The target is the antirestriction protein ArdA from Erwiniaceae.

Target sequence: MNFTNLIVSTFLTVNTFAKYNRGILCIKTIDPASYETEADFYARCKEIHADEISPEFLFESPTGLPSAIVNEYGLNWGLMAELVRHEKDGNGQAFISFLKLKGECSAEYFEQSFIDHAENQVAALEVIADMDSLLEPLPEALRGYFDFEAYARDLFLNEYDLFEGCVFRKI

Starting minibinder: MSRNRKLTYDEVREVIRFFLEEIRDDDPDFPPADFESEISVDPDTDPDEQVEELFEVLKELADLADNEEAYEKAAEFVRELARR

Structure prediction before any mutation:
């Protein structure tokens, strides 16, 4: 069993502006992960609020997903679909942390950036060296003379981030 | 005169959020994808009827989750908020 990741929930509550303006709080749920297409997702939303001819939807995340994914203006279907995909790989929380750190514009670079989990910088250095073959250019005969502490400091200033237990390459 | 004060939309939403967080600590997939319920919070809603409606929704969700403890915590929160 891989030790790493919290389970991420993608469930949303779905209300409409009309009901909100009337003081009706809807606890009507929908899970984007259950739908292959945005069109099928919105068709279900329309069915949920079939009492309205032209509903304008309001979504909320009970678990507090990042505003990049869902906020008072709507749902970013593309980022939600990416979250669902990464959650299937066990990396949903790392993706959320990446969005917090780098912003939504960097989402396509998550897989190139994410390395693994680490508790602290010492553990992160070990993971970085292993994953990126970071010590490969340094001949083994010279490694006893190498200032690894200075190297680690430069790595986490310039080339890597440790954030919320996740190790990322700066890209 | 009602026995309870009227809760605002934000207060009802906070109760629901608190309750769902209590359940999801143990059951992260909750609520079911097809769950549907609603609570009226308009200015003319009778406060005692509103509070009773909220208890009914919380109980329905708690029964679905098989989580009486979460219900009791949320019900206590409602009573504190609604106290005159």
């Amino acid at each position: 069993m891989n030790f790493t990741n919290l389970i991420v929930s993608t469930f949303l509550t779905v209300n409409t502006f009309a009901k909100y303006n009337r003081g009706i709080l809807c606890i009507k749920t929908i899970d984007p992960a259950s739908y292959e297409t945005e069109a099928d997702f919105y068709a279900r939303c329309k069915e949920i609020h079939a009492d309205e001819i032209s509903p304008e939807f309001l979504f909320e995340s009970p678990t507090g997903l990042p505003s990049a994914i869902v906020n008072e203006y709507g749902l970013n279907w593309g980022l939600m679909a990416e979250l669902v995909r990464h959650e299937k790989d066990g990396n949903g929380q790392a993706f959320i942390s990446f969005l917090k750190l780098k912003g939504e514009c960097s989402a396509e670079y998550f897989e190139q950036s994410f390395i693994d989990h680490a508790e602290n910088q010492v553990a992160a250095l070990e993971v970085i060296a292993d994953m990126d073959s970071l010590l490969e250019p340094l001949p083994e005969a010279l490694r006893g003379y190498f200032d690894f502490e200075a190297y680690a400091r430069d790595l986490f200033l310039n080339e890597y981030d440790l954030f919320e237990g996740c190790v990322f390459r700066k890209i | 005169m009602s026995r309870n004060r009227k809760l605002t939309y934000d207060e009802v939403r906070e109760v629901i959020r608190f309750f769902l967080e209590e359940i999801r600590d143990d059951d992260p997939d909750f609520p079911p994808a097809d769950f549907e319920s609603e609570i009226s919070v308009d200015p003319d809603t009778d406060p005692d009827e509103q509070v009773e409606e909220l208890f009914e929704v919380l109980k329905e969700l708690a029964d679905l989750a098989d989580n009486e403890e979460a219900y009791e915590k949320a019900a206590e929160f409602v009573r504190e908020l609604a106290r005159r």

Nothing was measured experimentally: all structures and binding effects are computational predictions.

## Variant 1: Tyr9 and Pro28

We began with p.Tyr9Gln and p.Pro28Lys. In the binder's first helix, Tyr9 rested against the target's Tyr20 and Leu25, while loop residue Pro28 had no lasting contact. This binder was predicted to be a far weaker hit than the starting design. It could not be placed reliably, perhaps because glutamine covers a hydrophobic patch poorly, although losing the rigid proline may also have mattered.

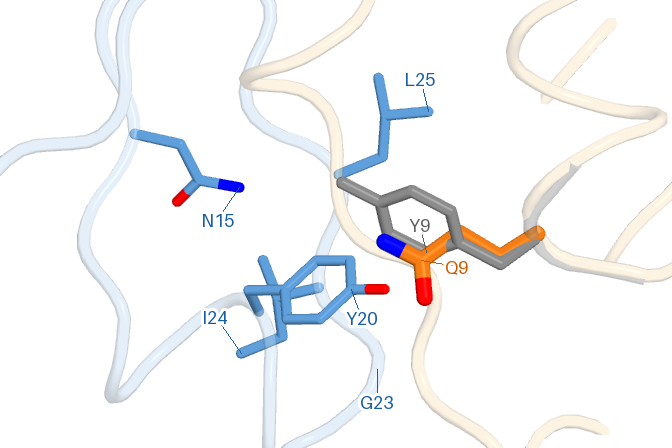
Here p.Tyr9Gln is overlaid on the earlier pose near target Tyr20 and Leu25, with the old side chain gray, the new orange and target residues blue. Throughout, dashed lines are the polar contacts of just the one model drawn; some don't hold up in repeat predictions, and the text doesn't count them.

## Variant 2: Ile16 and Pro43

Next came p.Ile16Val and p.Pro43Thr. Helical Ile16 touched the target's Ile27; Pro43, in a loop, made no regular contact. Predicted affinity seemed higher than the starting design's, so we kept both swaps. Val16 met target Leu25 as well as Ile27, and binder Tyr9 gained a hydrogen bond to target Glu60. The smaller side chain may have seated the helix better, though Thr43 could have helped indirectly.

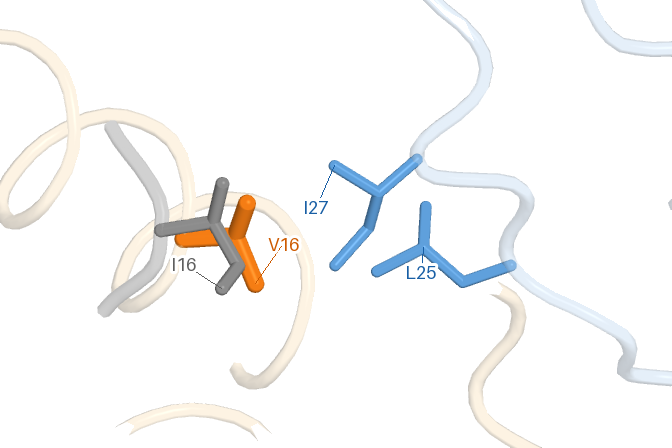
The swap p.Ile16Val is shown beside target Leu25 and Ile27.

## Variant 3: Asp34 and Glu38

This variant combined p.Asp34Met and p.Glu38Met. Loop residue Asp34 had no steady partner, but Glu38, on the binder's strand, lay against target Ile24, Cys26 and Lys28, forming a salt bridge with the lysine. Predictions placed it far below the best design so far. No dependable pose emerged. Losing the charge pair plausibly contributed, but neither swap was tried alone.

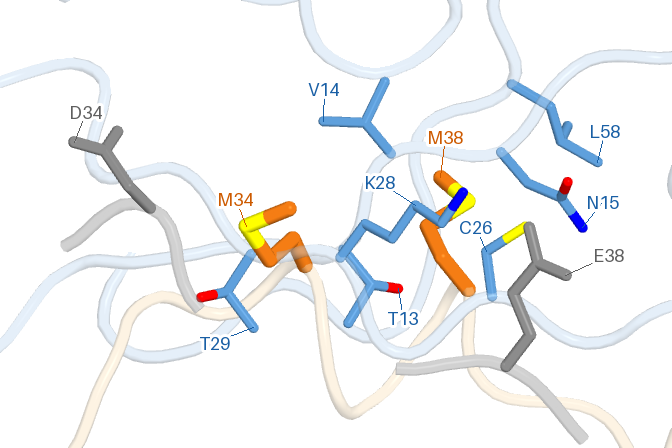
The swaps p.Glu38Met and p.Asp34Met are overlaid on the earlier pose near target Cys26, Lys28 and Thr29.

## Variant 4: Ile39

Then came p.Ile39Met. This strand residue paired its backbone with target Leu25, and its side chain touched Leu25 and Ile27. The computed effect was favorable for binding, and we carried it forward. Methionine kept those partners, while binder Leu20 reached target Ile27 and binder Glu38 reached target Lys19. A flexible, unbranched side chain may have let its neighbors settle.

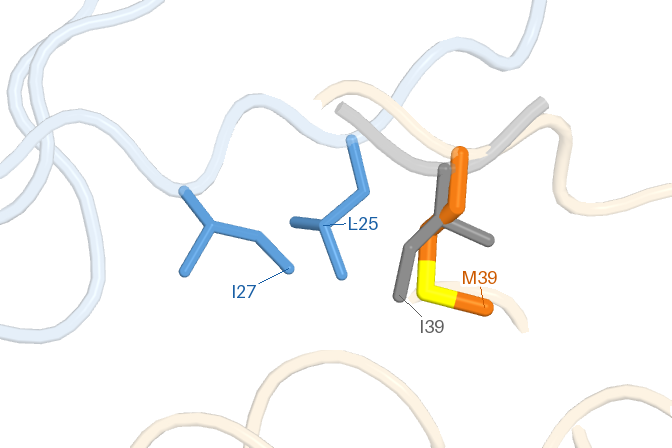
The swap p.Ile39Met appears with target Leu25 and Ile27.

## Variant 5: Arg17, Ser37 and Met39

Here we had p.Arg17Glu, p.Ser37Glu and p.Met39Ile. Helical Arg17 touched target Ser61 and hydrogen-bonded to Thr63. On the strand, Ser37 shared backbone bonding with target Ile27, and Met39 contacted Leu25 and Ile27. With these in place, modelled binding was weaker than for the best design so far. Glu17 hydrogen-bonded to target Ser61, but Glu37 lost the backbone pairing and Ile39 no longer reached Ile27, suggesting a loosened strand.

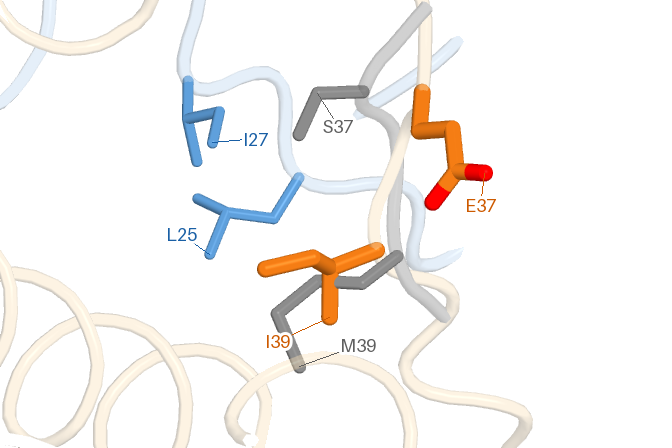
The swaps p.Met39Ile and p.Ser37Glu are drawn with target Leu25 and Ile27.

## Variant 6: Arg17, Glu21 and Arg24

The first helix received p.Arg17Phe, p.Glu21Leu and p.Arg24Ala. Arg17 contacted target Ser61 and Thr63, Glu21 touched Phe11 and Thr63, and Arg24 lay against Phe11 while hydrogen-bonding to Thr29. Introducing the trio increased predicted affinity, making this the best design so far. Phe17 now met target Glu60 and Pro62, Leu21 met Pro62 and Thr63, and Ala24 stayed against Phe11, joined by binder Phe30. Nonpolar side chains probably suited this largely uncharged patch, though no single swap could take the credit.

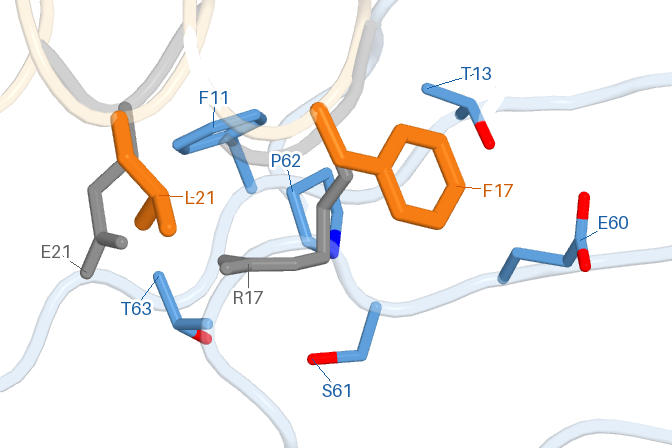
The swaps p.Arg17Phe and p.Glu21Leu are shown near target Phe11, Glu60, Pro62 and Thr63.

## Variant 7: Glu36 and Asp44

Next were p.Glu36Asp and p.Asp44Arg. Strand residue Glu36 touched target Lys28 and formed a salt bridge with target Arg44; the binder's Asp44, in a loop, had no persistent contact. This binder was a comparable predicted hit to the best design so far, which we retained. Asp36 paired with Lys28 instead, apparently trading one salt bridge for another, and the new arginine found no partner.

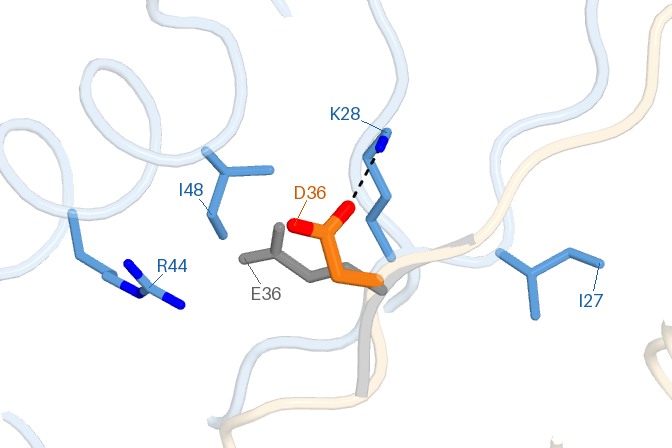
The swap p.Glu36Asp appears near target Lys28 and Arg44.

## Variant 8: Tyr9, Phe17 and Leu21

This variant carried p.Tyr9Asp, p.Phe17Tyr and p.Leu21Met, all in the first helix. Tyr9 covered target Tyr20, Gly23, Ile24 and Leu25; Phe17 touched Glu60 and Pro62; Leu21 touched Pro62 and Thr63. Its predicted affinity appeared far lower than that of the best design so far. As in variant 1, no reliable pose was found, casting suspicion on the loss of Tyr9's ring without isolating it.

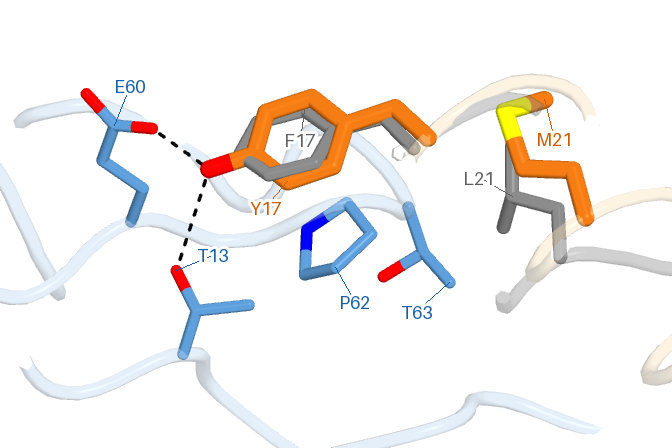
The swaps p.Phe17Tyr and p.Leu21Met are drawn near target Glu60, Pro62 and Thr63.

## Variant 9: Pro31 and Asp34

We then saw p.Pro31Asn and p.Asp34Glu, both in the loop before the strand. Pro31 nestled against target Phe11 and Thr29, whereas Asp34 had no steady partner. The predictions put this variant below the best design so far. Neither new residue held a contact, the binder shifted, and its Phe17 left target Glu60 and Pro62. Proline's compact, rigid ring may have anchored the loop.

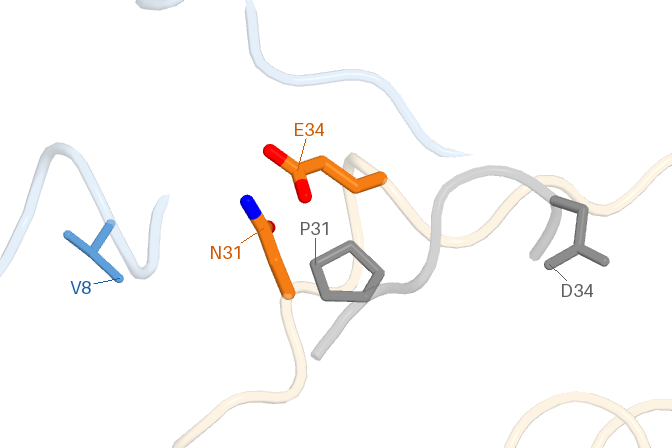
The swaps p.Pro31Asn and p.Asp34Glu are shown near target Val8, with the old binder overlaid on the new pose.

## Variant 10: Phe35, Glu38 and Leu61

These swaps were p.Phe35Ser, p.Glu38Trp and p.Leu61Ala. Loop residue Phe35 made backbone bonds with target Thr29, Glu38 had its salt bridge with Lys28, and Leu61, in the second helix, touched Ile27. The modelled effect was unfavorable for binding. Trp38 spread across target Lys19, Cys26, Lys28 and His49, but Ser35 and Ala61 only grazed the target, and binder Ser37 lost its backbone pairing. The added bulk seemingly could not offset those losses.

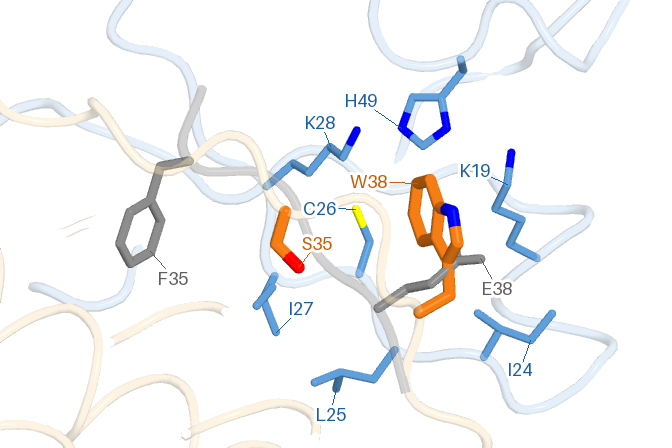
The swaps p.Glu38Trp and p.Phe35Ser appear with target Lys19, Cys26, Ile27, Lys28 and His49.

## Variant 11: Arg13, Ala24 and Ser37

Next came p.Arg13Glu, p.Ala24Arg and p.Ser37Asp. Helical Arg13 touched target Leu25 and formed a salt bridge with Glu60, Ala24 met Phe11, and Ser37 paired with Ile27's backbone. With these swaps, binding was expected to be far weaker than for the best design so far. The pose shifted. Glu13 hydrogen-bonded to target Ser61 but sat near like-charged Glu60, Arg24 still touched Phe11, and Asp37 lost the pairing. Repulsion and a frayed strand probably both contributed.

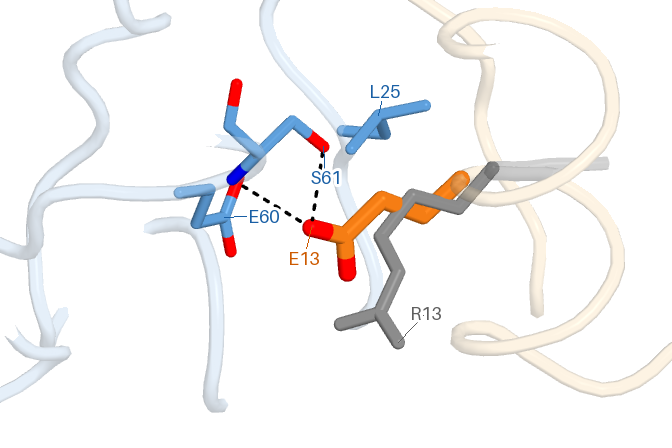
The swap p.Arg13Glu is drawn with target Leu25, Glu60 and Ser61.

## Variant 12: Asn67

The swap p.Asn67Asp altered a binder loop residue without a regular target contact. Introducing it decreased predicted affinity. Asp67 had no partner either, and although binder Leu20 traded target Thr29 for Pro62, the contacts offered no clear explanation.

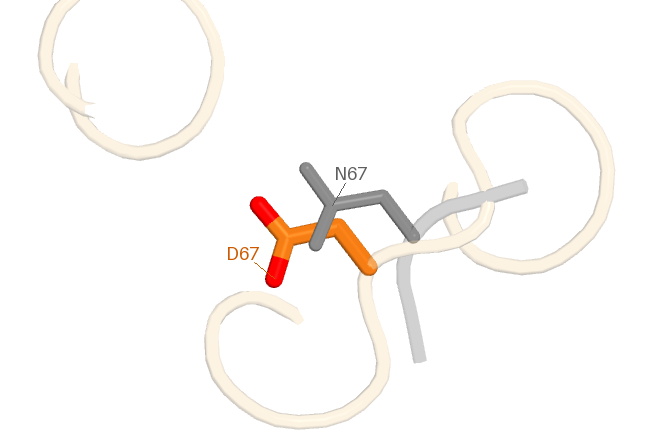
The swap p.Asn67Asp is shown with no target residue close enough to draw.

## Variant 13: Leu20

With p.Leu20Val, we returned to the first helix, where Leu20 spanned target Phe11 and Thr29. This binder was a far weaker predicted hit than the best design so far. Val20 reached only Phe11; binder Val12 and Val16 lost target Leu25, and binder Phe30 lost Phe11. Valine was probably too short here, unsettling the packing along the helix.

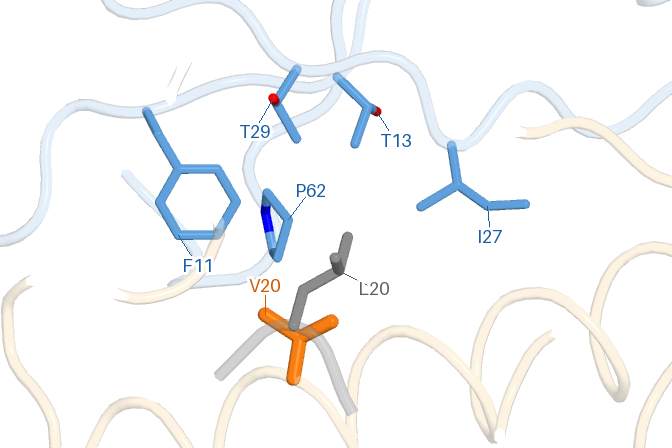
The swap p.Leu20Val appears with target Phe11, Ile27 and Thr29.

## Variant 14: Phe30 and Glu36

This pair was p.Phe30Ala and p.Glu36Ile. Loop residue Phe30 leaned on target Phe11, and Glu36 engaged Lys28 and Arg44. Affinity, as computed, seemed far lower than for the best design so far. Neither replacement held a contact, and binder Leu20 lost target Thr29. Removing the aromatic contact, the salt bridge or both could have been responsible.

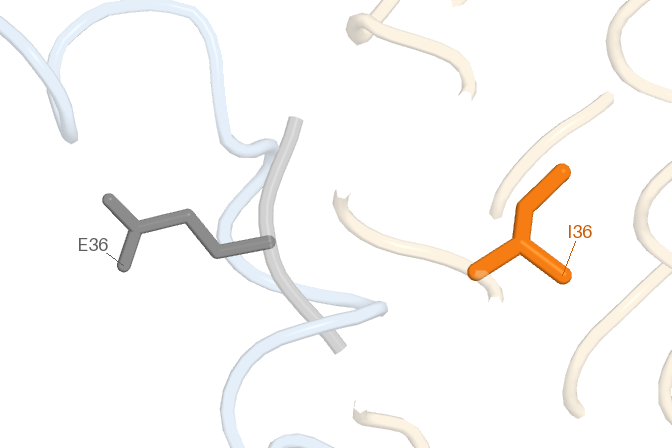
The swap p.Glu36Ile is shown with the old binder overlaid on the new pose and no target residue near enough to draw.

## Variant 15: Pro31

The swap p.Pro31Tyr replaced the loop proline that touched target Phe11 and Thr29. Predictions ranked it far below the best design so far. Tyr31 hydrogen-bonded to the target's Asp31, but gave up proline's contacts, and the binder shifted, again pulling its Phe17 off target Glu60 and Pro62. Together with variant 9, this suggested that proline's shape held the pose.

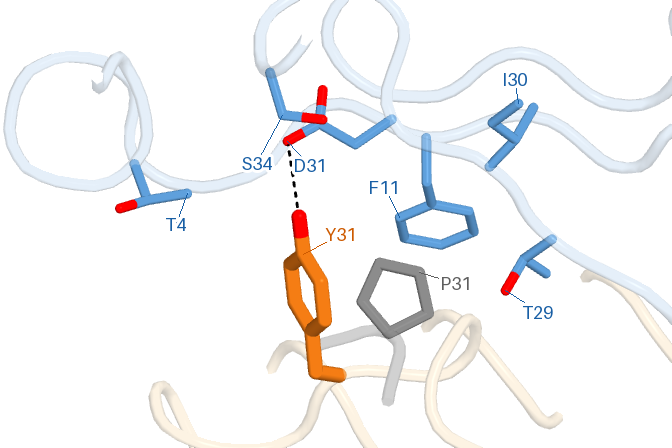
The swap p.Pro31Tyr is drawn with target Phe11, Thr29 and Asp31.

## What the predictions favored

The overall best was variant 6, carrying p.Ile16Val, p.Arg17Phe, p.Glu21Leu, p.Arg24Ala, p.Ile39Met and p.Pro43Thr. It had a confidently modelled interface and was predicted to bind far better than the starting design.

Final sequence: MSRNRKLTYDEVREVVFFFLLEIADDDPDFPPADFESEMSVDTDTDPDEQVEELFEVLKELADLADNEEAYEKAAEFVRELARR

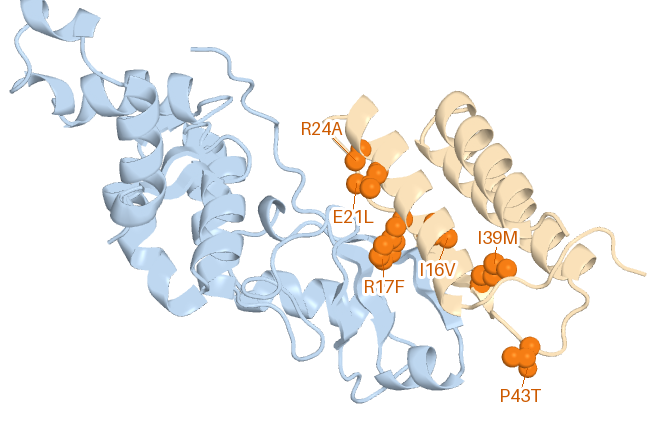
The final complex shows the target in pale blue, the binder in pale orange and the changed side chains as orange spheres.

The predictions favored a binder whose Phe35, Ser37, Met39 and Val41 paired their backbones with target Thr29, Ile27, Leu25 and Gly23. Around target Leu25 and Ile27, they favored aromatic Tyr9, compact Val16 and flexible Met39. Target Phe11 suited a nonpolar cluster of Leu20, Ala24, Phe30 and Pro31, while binder Phe17 and Leu21 covered target Pro62. Charges were best matched: binder Arg13 opposite target Glu60, and acids at binder positions 36 and 38 near target Lys28 and Arg44.

The clearest things to avoid were shortening the binder's Leu20 and replacing its Pro31. On evidence from combined swaps, the predictions also disfavored removing its Tyr9 or Phe30 rings, putting an acid at position 13 or 37, and stripping the charge from position 36 or 38.